Q: What chemical problem does this site on the YjgF-like protein pose for a nanobody?

A: It is mostly loops, rich in proline, glycine and small polar residues. A binder has to pair with exposed backbone while fitting around scattered hydrophobic and charged side chains.

Q: The target sequence is MSVASTHPSLSIVSTPNAPGAIGPYSQAIKVGDLLFCSGCLPVDPSTGAIPDDVAAQTKQALKNLRAVVEAGGSELGKVAKTTVFLKNMNDFLTVNKYYEDAFGDHKPARSAVEVARLPKDVLVEIECIASLK

The starting nanobody is EVQLVESGGGLVQPGGSLRLSCTASGMISNTNVMGWYRQAPGNQRELAATISSGGTINYADSVKGRFTISRDKNTVYLQMNSLKPEDTAVYYCHLKLIDLYGPDPNYWGQGTQVTVSS

Backbone model:
């Protein structure tokens, strides 16, 4: 039995300023006062390019996350929780530097984990849940 | 299935103008890059201009200042002014879909001939 359509309690977020959702997923979903964002990869939405090093990848992933969060009607200052997926935990301090640059004085709740493999063989992926209030 | 339909090519004198258009149809994601590539006889296909769905524009050096790319959703236009014989080529519309997780599909039009000759 397949689901026929998205329930009206959910709103789909779409923006051309982050990599698109061609497959069976959305860039983000709103429900109630919360915005659930798909993990952002370090793909440049204007070219499809992926930077070579983890510093540049982290900057691009955060730029994409900001674009999705803003398209959902929120802002990085309202991000409640992030999850940071790392190919290599040895990159944690480098990723942390650009993460701090993006969030400034705001410190979301966070999980950071090392994974066996990420889509497109990227070095970092960042997802979040943000407040809509 | 994604389809690209070009129009607007033709024969024009040096210094003249042409406007190409290309409409993409089918399942097209909101994040993509459309553009124009060209291929003169005996040469490789080369970039002329691109425009992303977010509005980022790129031109080849050989056409800067003479060509203007624009788009309205899934239709892309190339205004070609001050045409030179060196601009003679088949012009191909190109669409690249930029996916969050999967591969980025690429689609090409059939091409439209532009001939600049006195």
């Amino acid at each position: 039995m397949s689901v026929a359509s998205t329930h009206p309690s959910l709103s789909i977020v779409s923006t051309p300023n982050a990599p698109g959702a061609i497959g069976p997923y959305s860039q983000a979903i709103k429900v109630g006062d919360l915005l659930f964002c798909s993990g952002c990869l370090p793909v440049d939405p204007s070219t499809g390019a992926i930077p070579d090093d983890v510093a540049a990848q982290t900057k691009q992933a955060l730029k994409n996350l900001r674009a999705v969060v803003e398209a959902g009607g929120s802002e990085l200052g309202k991000v409640a929780k992030t999850t940071v997926f790392l190919k290599n935990m040895n990159d944690f301090l480098t990723v942390n530097k650009y993460y701090e640059d993006a969030f400034g004085d705001h410190k979301p709740a966070r999980s950071a984990v090392e994974v066996a493999r990420l889509p497109k063989d990227v070095l970092v992926e960042i997802e979040c849940i943000a407040s809509l209030k | 299935e994604v389809q690209l339909v070009e129009s607007g090519g033709g024969l024009v004198q040096p210094g003249g103008s042409l406007r190409l258009s290309c409409t993409a149809s089918g399942m097209i994601s909101n994040t993509n890059v459309m553009g124009w590539y060209r291929q003169a006889p005996g040469n490789q296909r080369e970039l002329a201009a691109t425009i992303s769905s977010g509005g980022t524009i790129n031109y080849a050096d050989s056409v800067k200042g003479r060509f203007t790319i624009s788009r309205d959703k899934n239709t892309v236009y190339l205004q070609m002014n001050s045409l030179k014989p060196e601009d003679t080529a088949v012009y191909y519309c190109h669409l690249k879909l930029i996916d969050l997780y999967g591969p980025d599909p690429n689609y090409w039009g059939q091409g439209t001939q532009v001939t600049v000759s006195s």

How should I read the results?

A: Structures and outcomes are all computed, with every verdict on binding drawn from a prediction and none from measurement. Numbering runs sequentially along each chain, without an antibody scheme. Each trial is compared with the baseline, the best design so far.

Q: What does the replacement V33D do in the binder's CDR1?

A: Val33 rests against target Ser46. The variant underperforms in silico and has no reliable docked arrangement. Partly burying a carboxylate may be costly here.

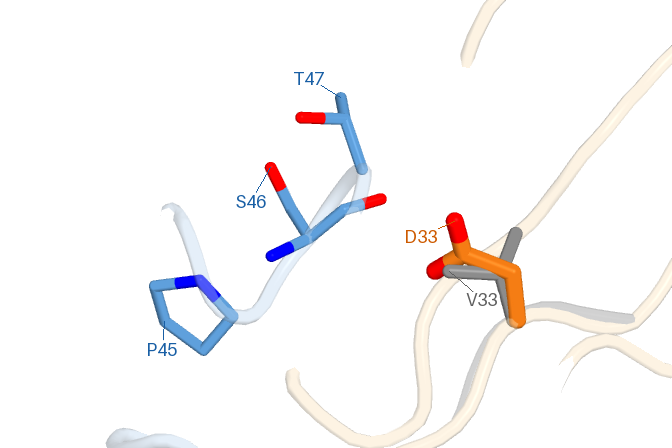
V33D overlaid on the earlier pose near target Pro45, Ser46 and Thr47, with the old side chain gray, the new one orange and target residues blue. Dashes in these pictures mark polar contacts in a single prediction; a bond that most other predictions lack is treated as absent in the text.

Q: And S29K, also in CDR1?

A: Ser29 only grazes target Ile22. This design outperforms the baseline in silico and takes its place. Lys29 lies against target Ala21 and Ile22, so its longer chain probably helps cover that hydrophobic patch. Binder Asp99 also gains packing on target Tyr25, while binder Ile98 and Leu100 lose contact with target Ser46 and Pro19, respectively.

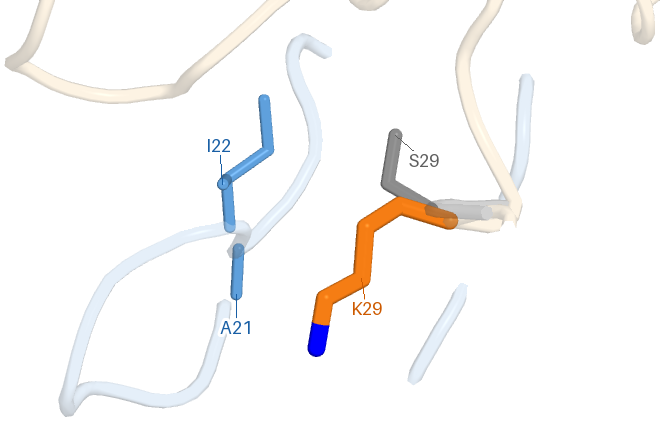
S29K beside target Ala21 and Ile22.

Q: What about S52W in CDR2?

A: Ser52 sits against target Ser46. Tryptophan underperforms by a wide margin in silico, with no trustworthy pose. The indole may crowd the target loop.

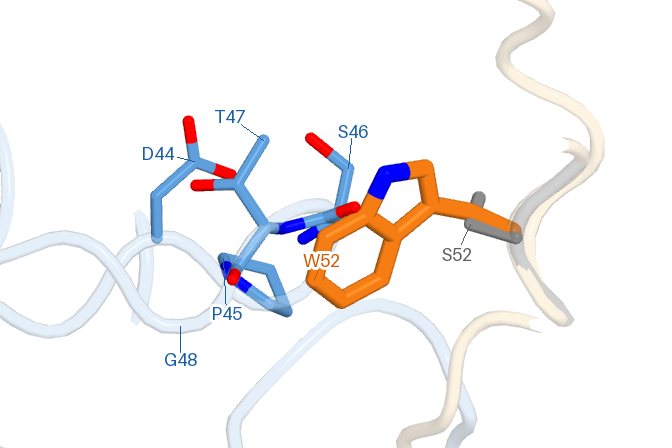
S52W overlaid on the earlier pose, with target Asp44 through Gly48.

Q: How does S52V compare?

A: It alters the same Ser46 contact and greatly underperforms the baseline in silico. Its placement is uncertain, but branching or loss of the hydroxyl could be responsible.

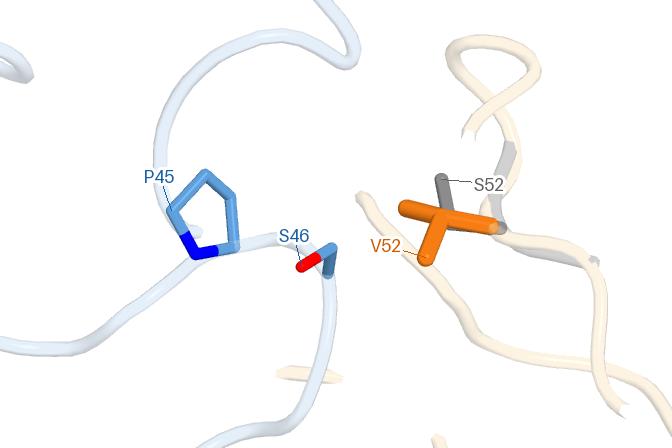
S52V overlaid on the earlier pose near target Pro45 and Ser46.

Q: What happens with G54N+D99F?

A: Gly54, in CDR2, brushes target Pro16 and Asn17. Asp99, in CDR3, packs against and hydrogen-bonds to target Ile22 and Tyr25, and its backbone bonds to target Lys120. In silico the pair underperforms badly and yields no dependable complex. Phenylalanine cannot make aspartate's side-chain hydrogen bonds, but either replacement could be at fault.

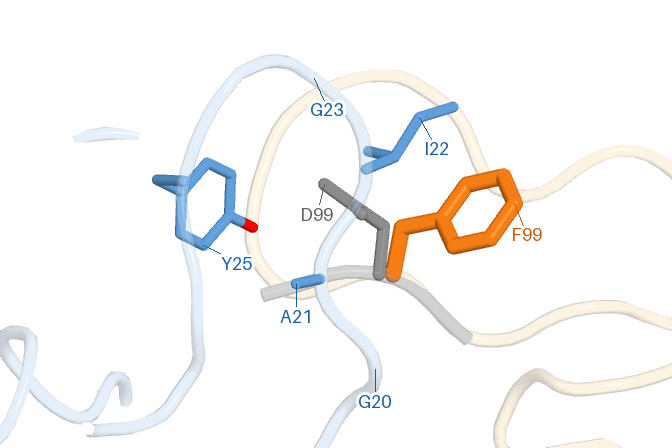
D99F with target Gly20 through Gly23 and Tyr25.

Q: And S52T?

A: Ser52 still contacts target Ser46 in the baseline. Threonine underperforms heavily in silico, without a credible pose. Since it keeps a hydroxyl, the extra methyl seems to be the difficulty.

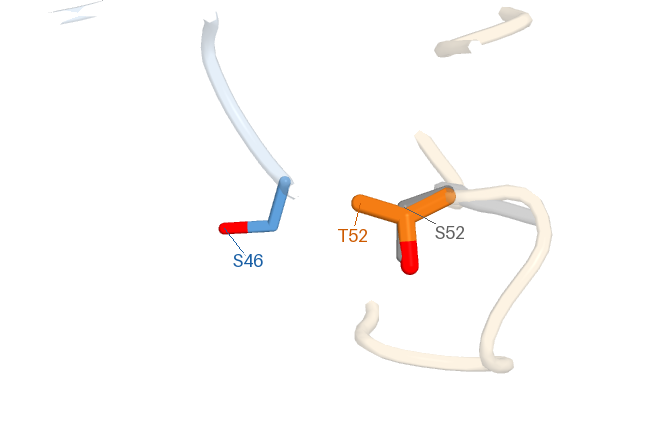
S52T overlaid on the earlier pose beside target Ser46.

Q: What does T56K do in CDR2?

A: Thr56 also leans on target Ser46. The variant is level with the baseline in silico and is not kept. Lys56 preserves the contact, suggesting some latitude here, though binder Thr31 loses a hydrogen bond to the backbone of target Gly20.

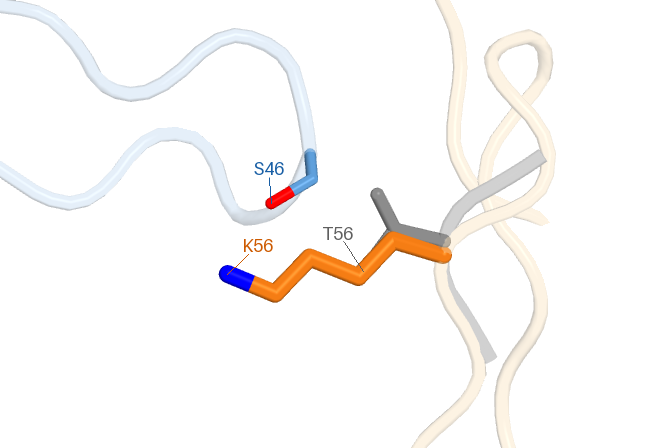
T56K beside target Ser46.

Q: What about K29F?

A: Lys29 covers target Ala21 and Ile22. The ring brings severe underperformance in silico and no convincing pose. Hydrophobicity alone seems insufficient, and a flexible or polar side chain may suit this edge better.

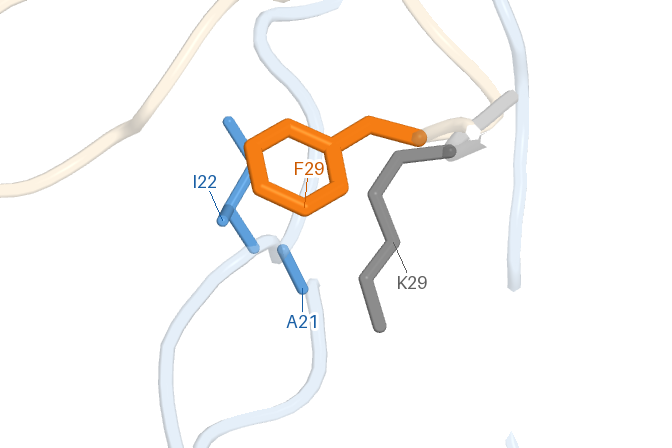
K29F overlaid on the earlier pose near target Ala21 and Ile22.

Q: And G54Y?

A: Gly54 just reaches target Pro16 and Asn17. This design far underperforms in silico and cannot be placed with confidence. The turn may need glycine's backbone freedom or lack space for a side chain.

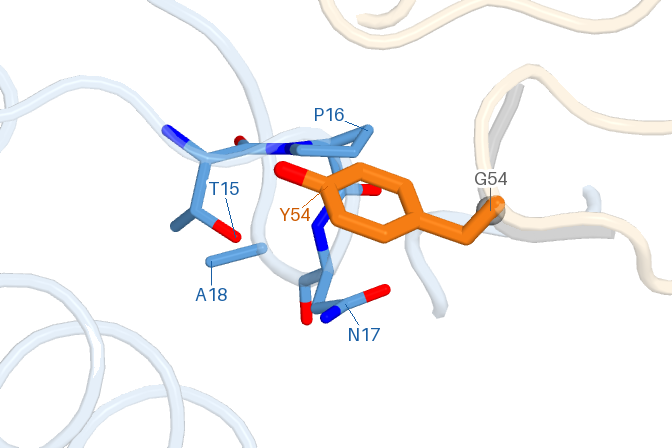
G54Y overlaid on the earlier pose, with target Thr15 through Ala18.

Q: How does L100F+Y101Q fare in CDR3?

A: Leu100 pairs its backbone with target Gly20 and touches target Tyr25. Tyr101 nestles against target Tyr25, Leu41 and Pro119 and hydrogen-bonds to the Gly39 backbone. Together the replacements underperform sharply in silico, leaving the docking unresolved. A closely fitted loop tip is probably disturbed, though their effects cannot be separated.

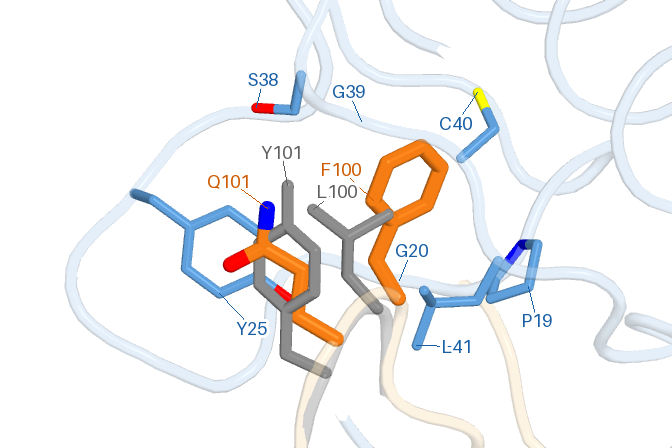
L100F+Y101Q with target Pro19, Gly20, Tyr25 and Ser38 through Leu41.

Q: What about K29R+D99S?

A: Lys29 meets target Ala21 and Ile22, while Asp99 engages target Ile22, Tyr25 and Lys120. The variant underperforms markedly in silico. Both new residues touch Ile22, and Ser99 keeps the backbone bond to Lys120, but the hydrogen bonds to Ile22 and Tyr25 disappear, as does the Ala21 contact. Neighboring contacts shift too. The missing bonds are a plausible cause, although arginine may contribute.

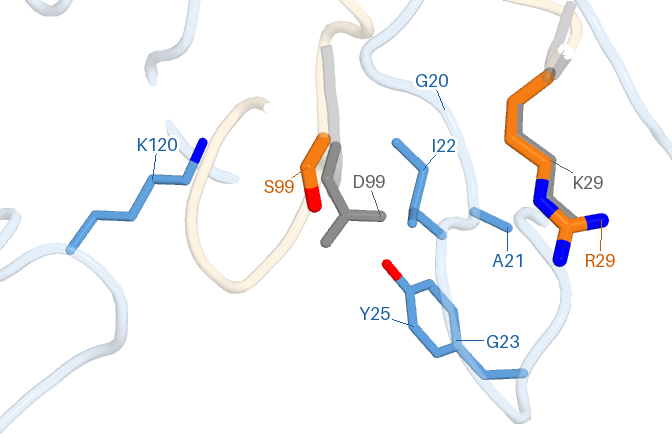
K29R+D99S with target Gly20 through Gly23, Tyr25 and Lys120.

Q: And S52G+Y101W?

A: Ser52 adjoins target Ser46, and Tyr101 sits among target Tyr25, Gly39, Leu41 and Pro119. In silico this combination underperforms greatly, and no reliable pose emerges. Glycine removes a side chain, while tryptophan adds bulk and drops the phenolic hydroxyl. Either might explain it.

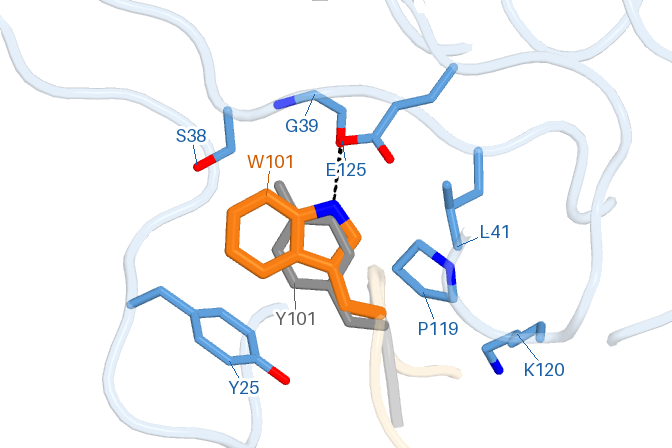
Y101W with target Tyr25, Ser38, Gly39, Leu41, Pro119, Lys120 and Glu125.

Q: What does T56I+P105L do?

A: Thr56 touches target Ser46, and Pro105, in CDR3, touches target Ile22. The pair underperforms by a long way in silico, with its binding mode undetermined. Losing proline may loosen CDR3, but isoleucine's part is unknown.

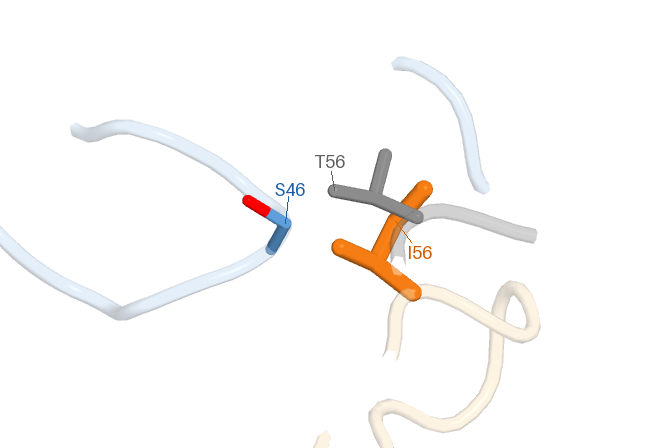
T56I beside target Ser46.

Q: How about S52H+K96S?

A: Ser52 contacts target Ser46, while Lys96, in CDR3, hydrogen-bonds to the backbone of target Thr47. Again there is heavy underperformance in silico and no dependable pose. Histidine fits the pattern of larger residues faring poorly at 52, though it is not tested alone.

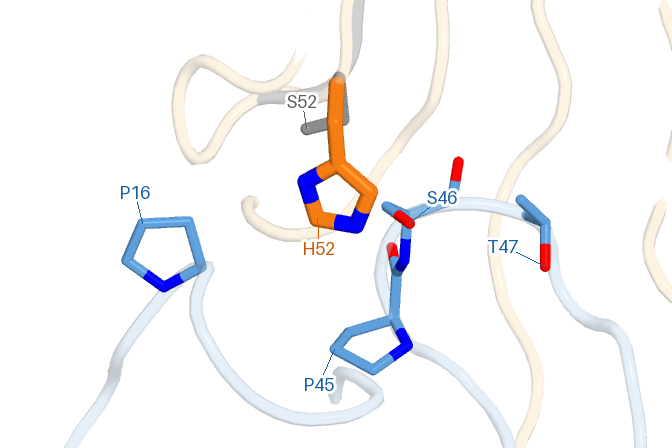
S52H overlaid on the earlier pose, with target Pro16, Pro45, Ser46 and Thr47.

Q: And D104N in CDR3?

A: Asp104 forms a salt bridge with target Lys120. The amide outperforms in silico, so the baseline now carries Lys29 and Asn104. Asn104 hydrogen-bonds to Lys120, and a neutral partner may be cheaper to desolvate. The contacts do not explain the gain, however: binder Thr31 loses its bond to target Gly20, Ile98 its packing on target Thr47, and Asp99 its backbone bond to Lys120.

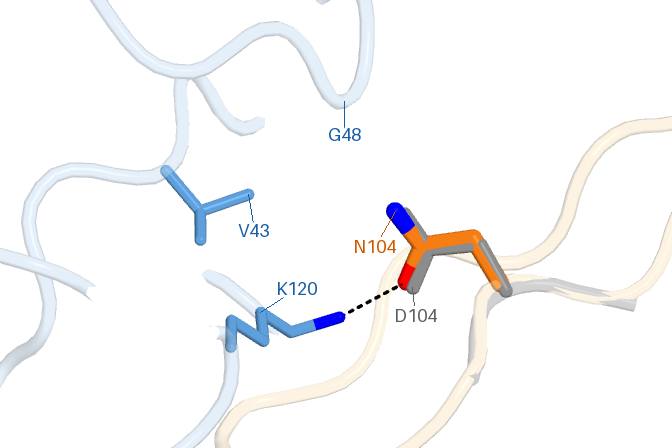
D104N with target Val43, Gly48 and Lys120.

Q: What does S52W do on this baseline?

A: Ser52 still lies against target Ser46. The variant underperforms severely in silico, once more lacking a credible pose. Asn104 apparently does nothing to ease the likely crowding.

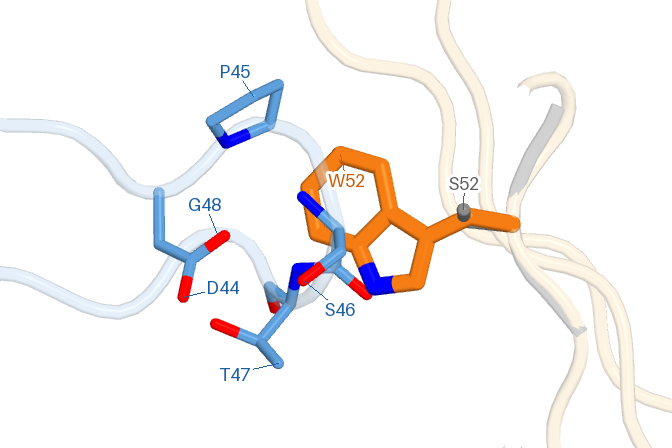
S52W overlaid on the earlier pose near target Asp44 through Gly48.

Q: What about K29N+K96L?

A: Lys29 now touches only target Ile22, and Lys96 bonds to the backbone of target Thr47. This pair outperforms in silico and becomes the baseline. Asn29 keeps the Ile22 contact, whereas Leu96 merely skims target Thr47 and Gly48. Binder Thr31 regains its bond to target Gly20, and binder Leu100 adds packing on target Ala21. Shedding both positive charges may let the loops settle better, but neither replacement can be credited alone.

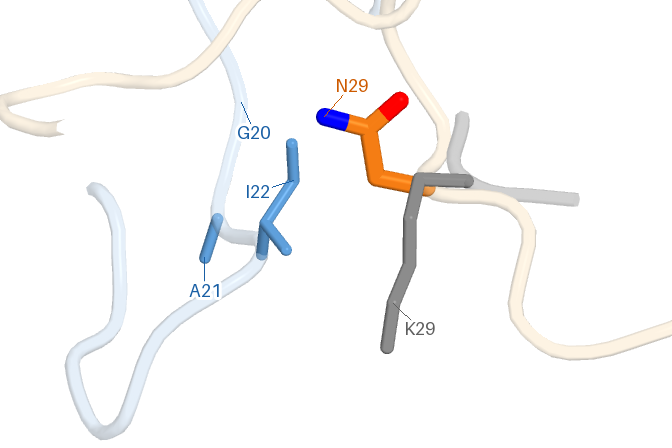
K29N with target Gly20, Ala21 and Ile22.

Q: And S52W+T56K?

A: Both original residues rest on target Ser46. The design far underperforms the baseline in silico. Trp52 contacts target Ser46, Thr47 and Gly48, while Lys56 has no consistent partner. Given the earlier single replacements, tryptophan is the likelier cause, perhaps by disturbing the surrounding fit.

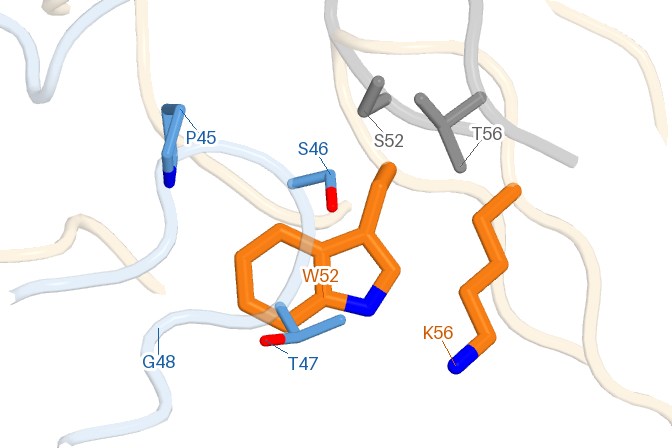
S52W+T56K with target Pro45 through Gly48.

Q: Which design is best overall?

A: The one carrying S29N+K96L+D104N. It greatly outperforms the start in silico, although its predicted interface is only moderately confident.

Its sequence is EVQLVESGGGLVQPGGSLRLSCTASGMINNTNVMGWYRQAPGNQRELAATISSGGTINYADSVKGRFTISRDKNTVYLQMNSLKPEDTAVYYCHLLLIDLYGPNPNYWGQGTQVTVSS

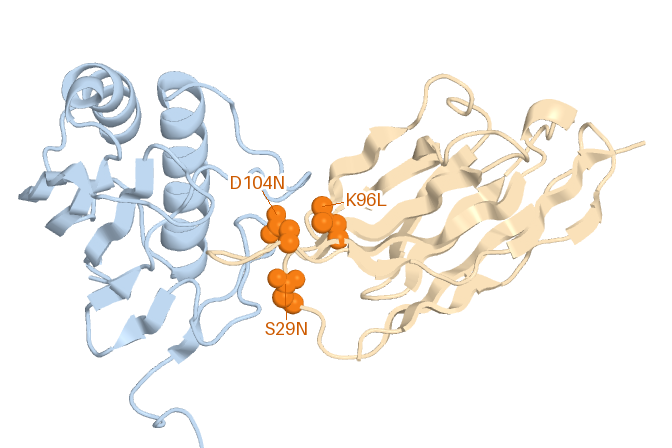
The final complex, with the target pale blue, the binder pale orange and side chains that differ from the start as orange spheres.

Q: What does this target want from a binder?

A: The predictions favor keeping the CDR3 core: hydrophobic Ile98 and Leu100 pairing their backbones with target Gly20, Asp99 hydrogen-bonding to target Ile22 and Tyr25, and Tyr101 against target Tyr25, Leu41 and Pro119. Binder Asn30 and Thr31 add polar anchors along target Ser14 through Gly20, and binder Leu97 and Pro105 cover target Ile22. Support for these comes from modelled contacts and paired replacements, since none is changed alone.

They also favor serine at binder position 52, glycine at 54, valine at 33 and a neutral amide at 104 facing target Lys120. Position 29 suits lysine, or asparagine together with Leu96, and 56 accepts threonine or lysine. They argue against aspartate at 33, the aromatic rings tried at 29 and 54, and above all anything larger than serine at 52.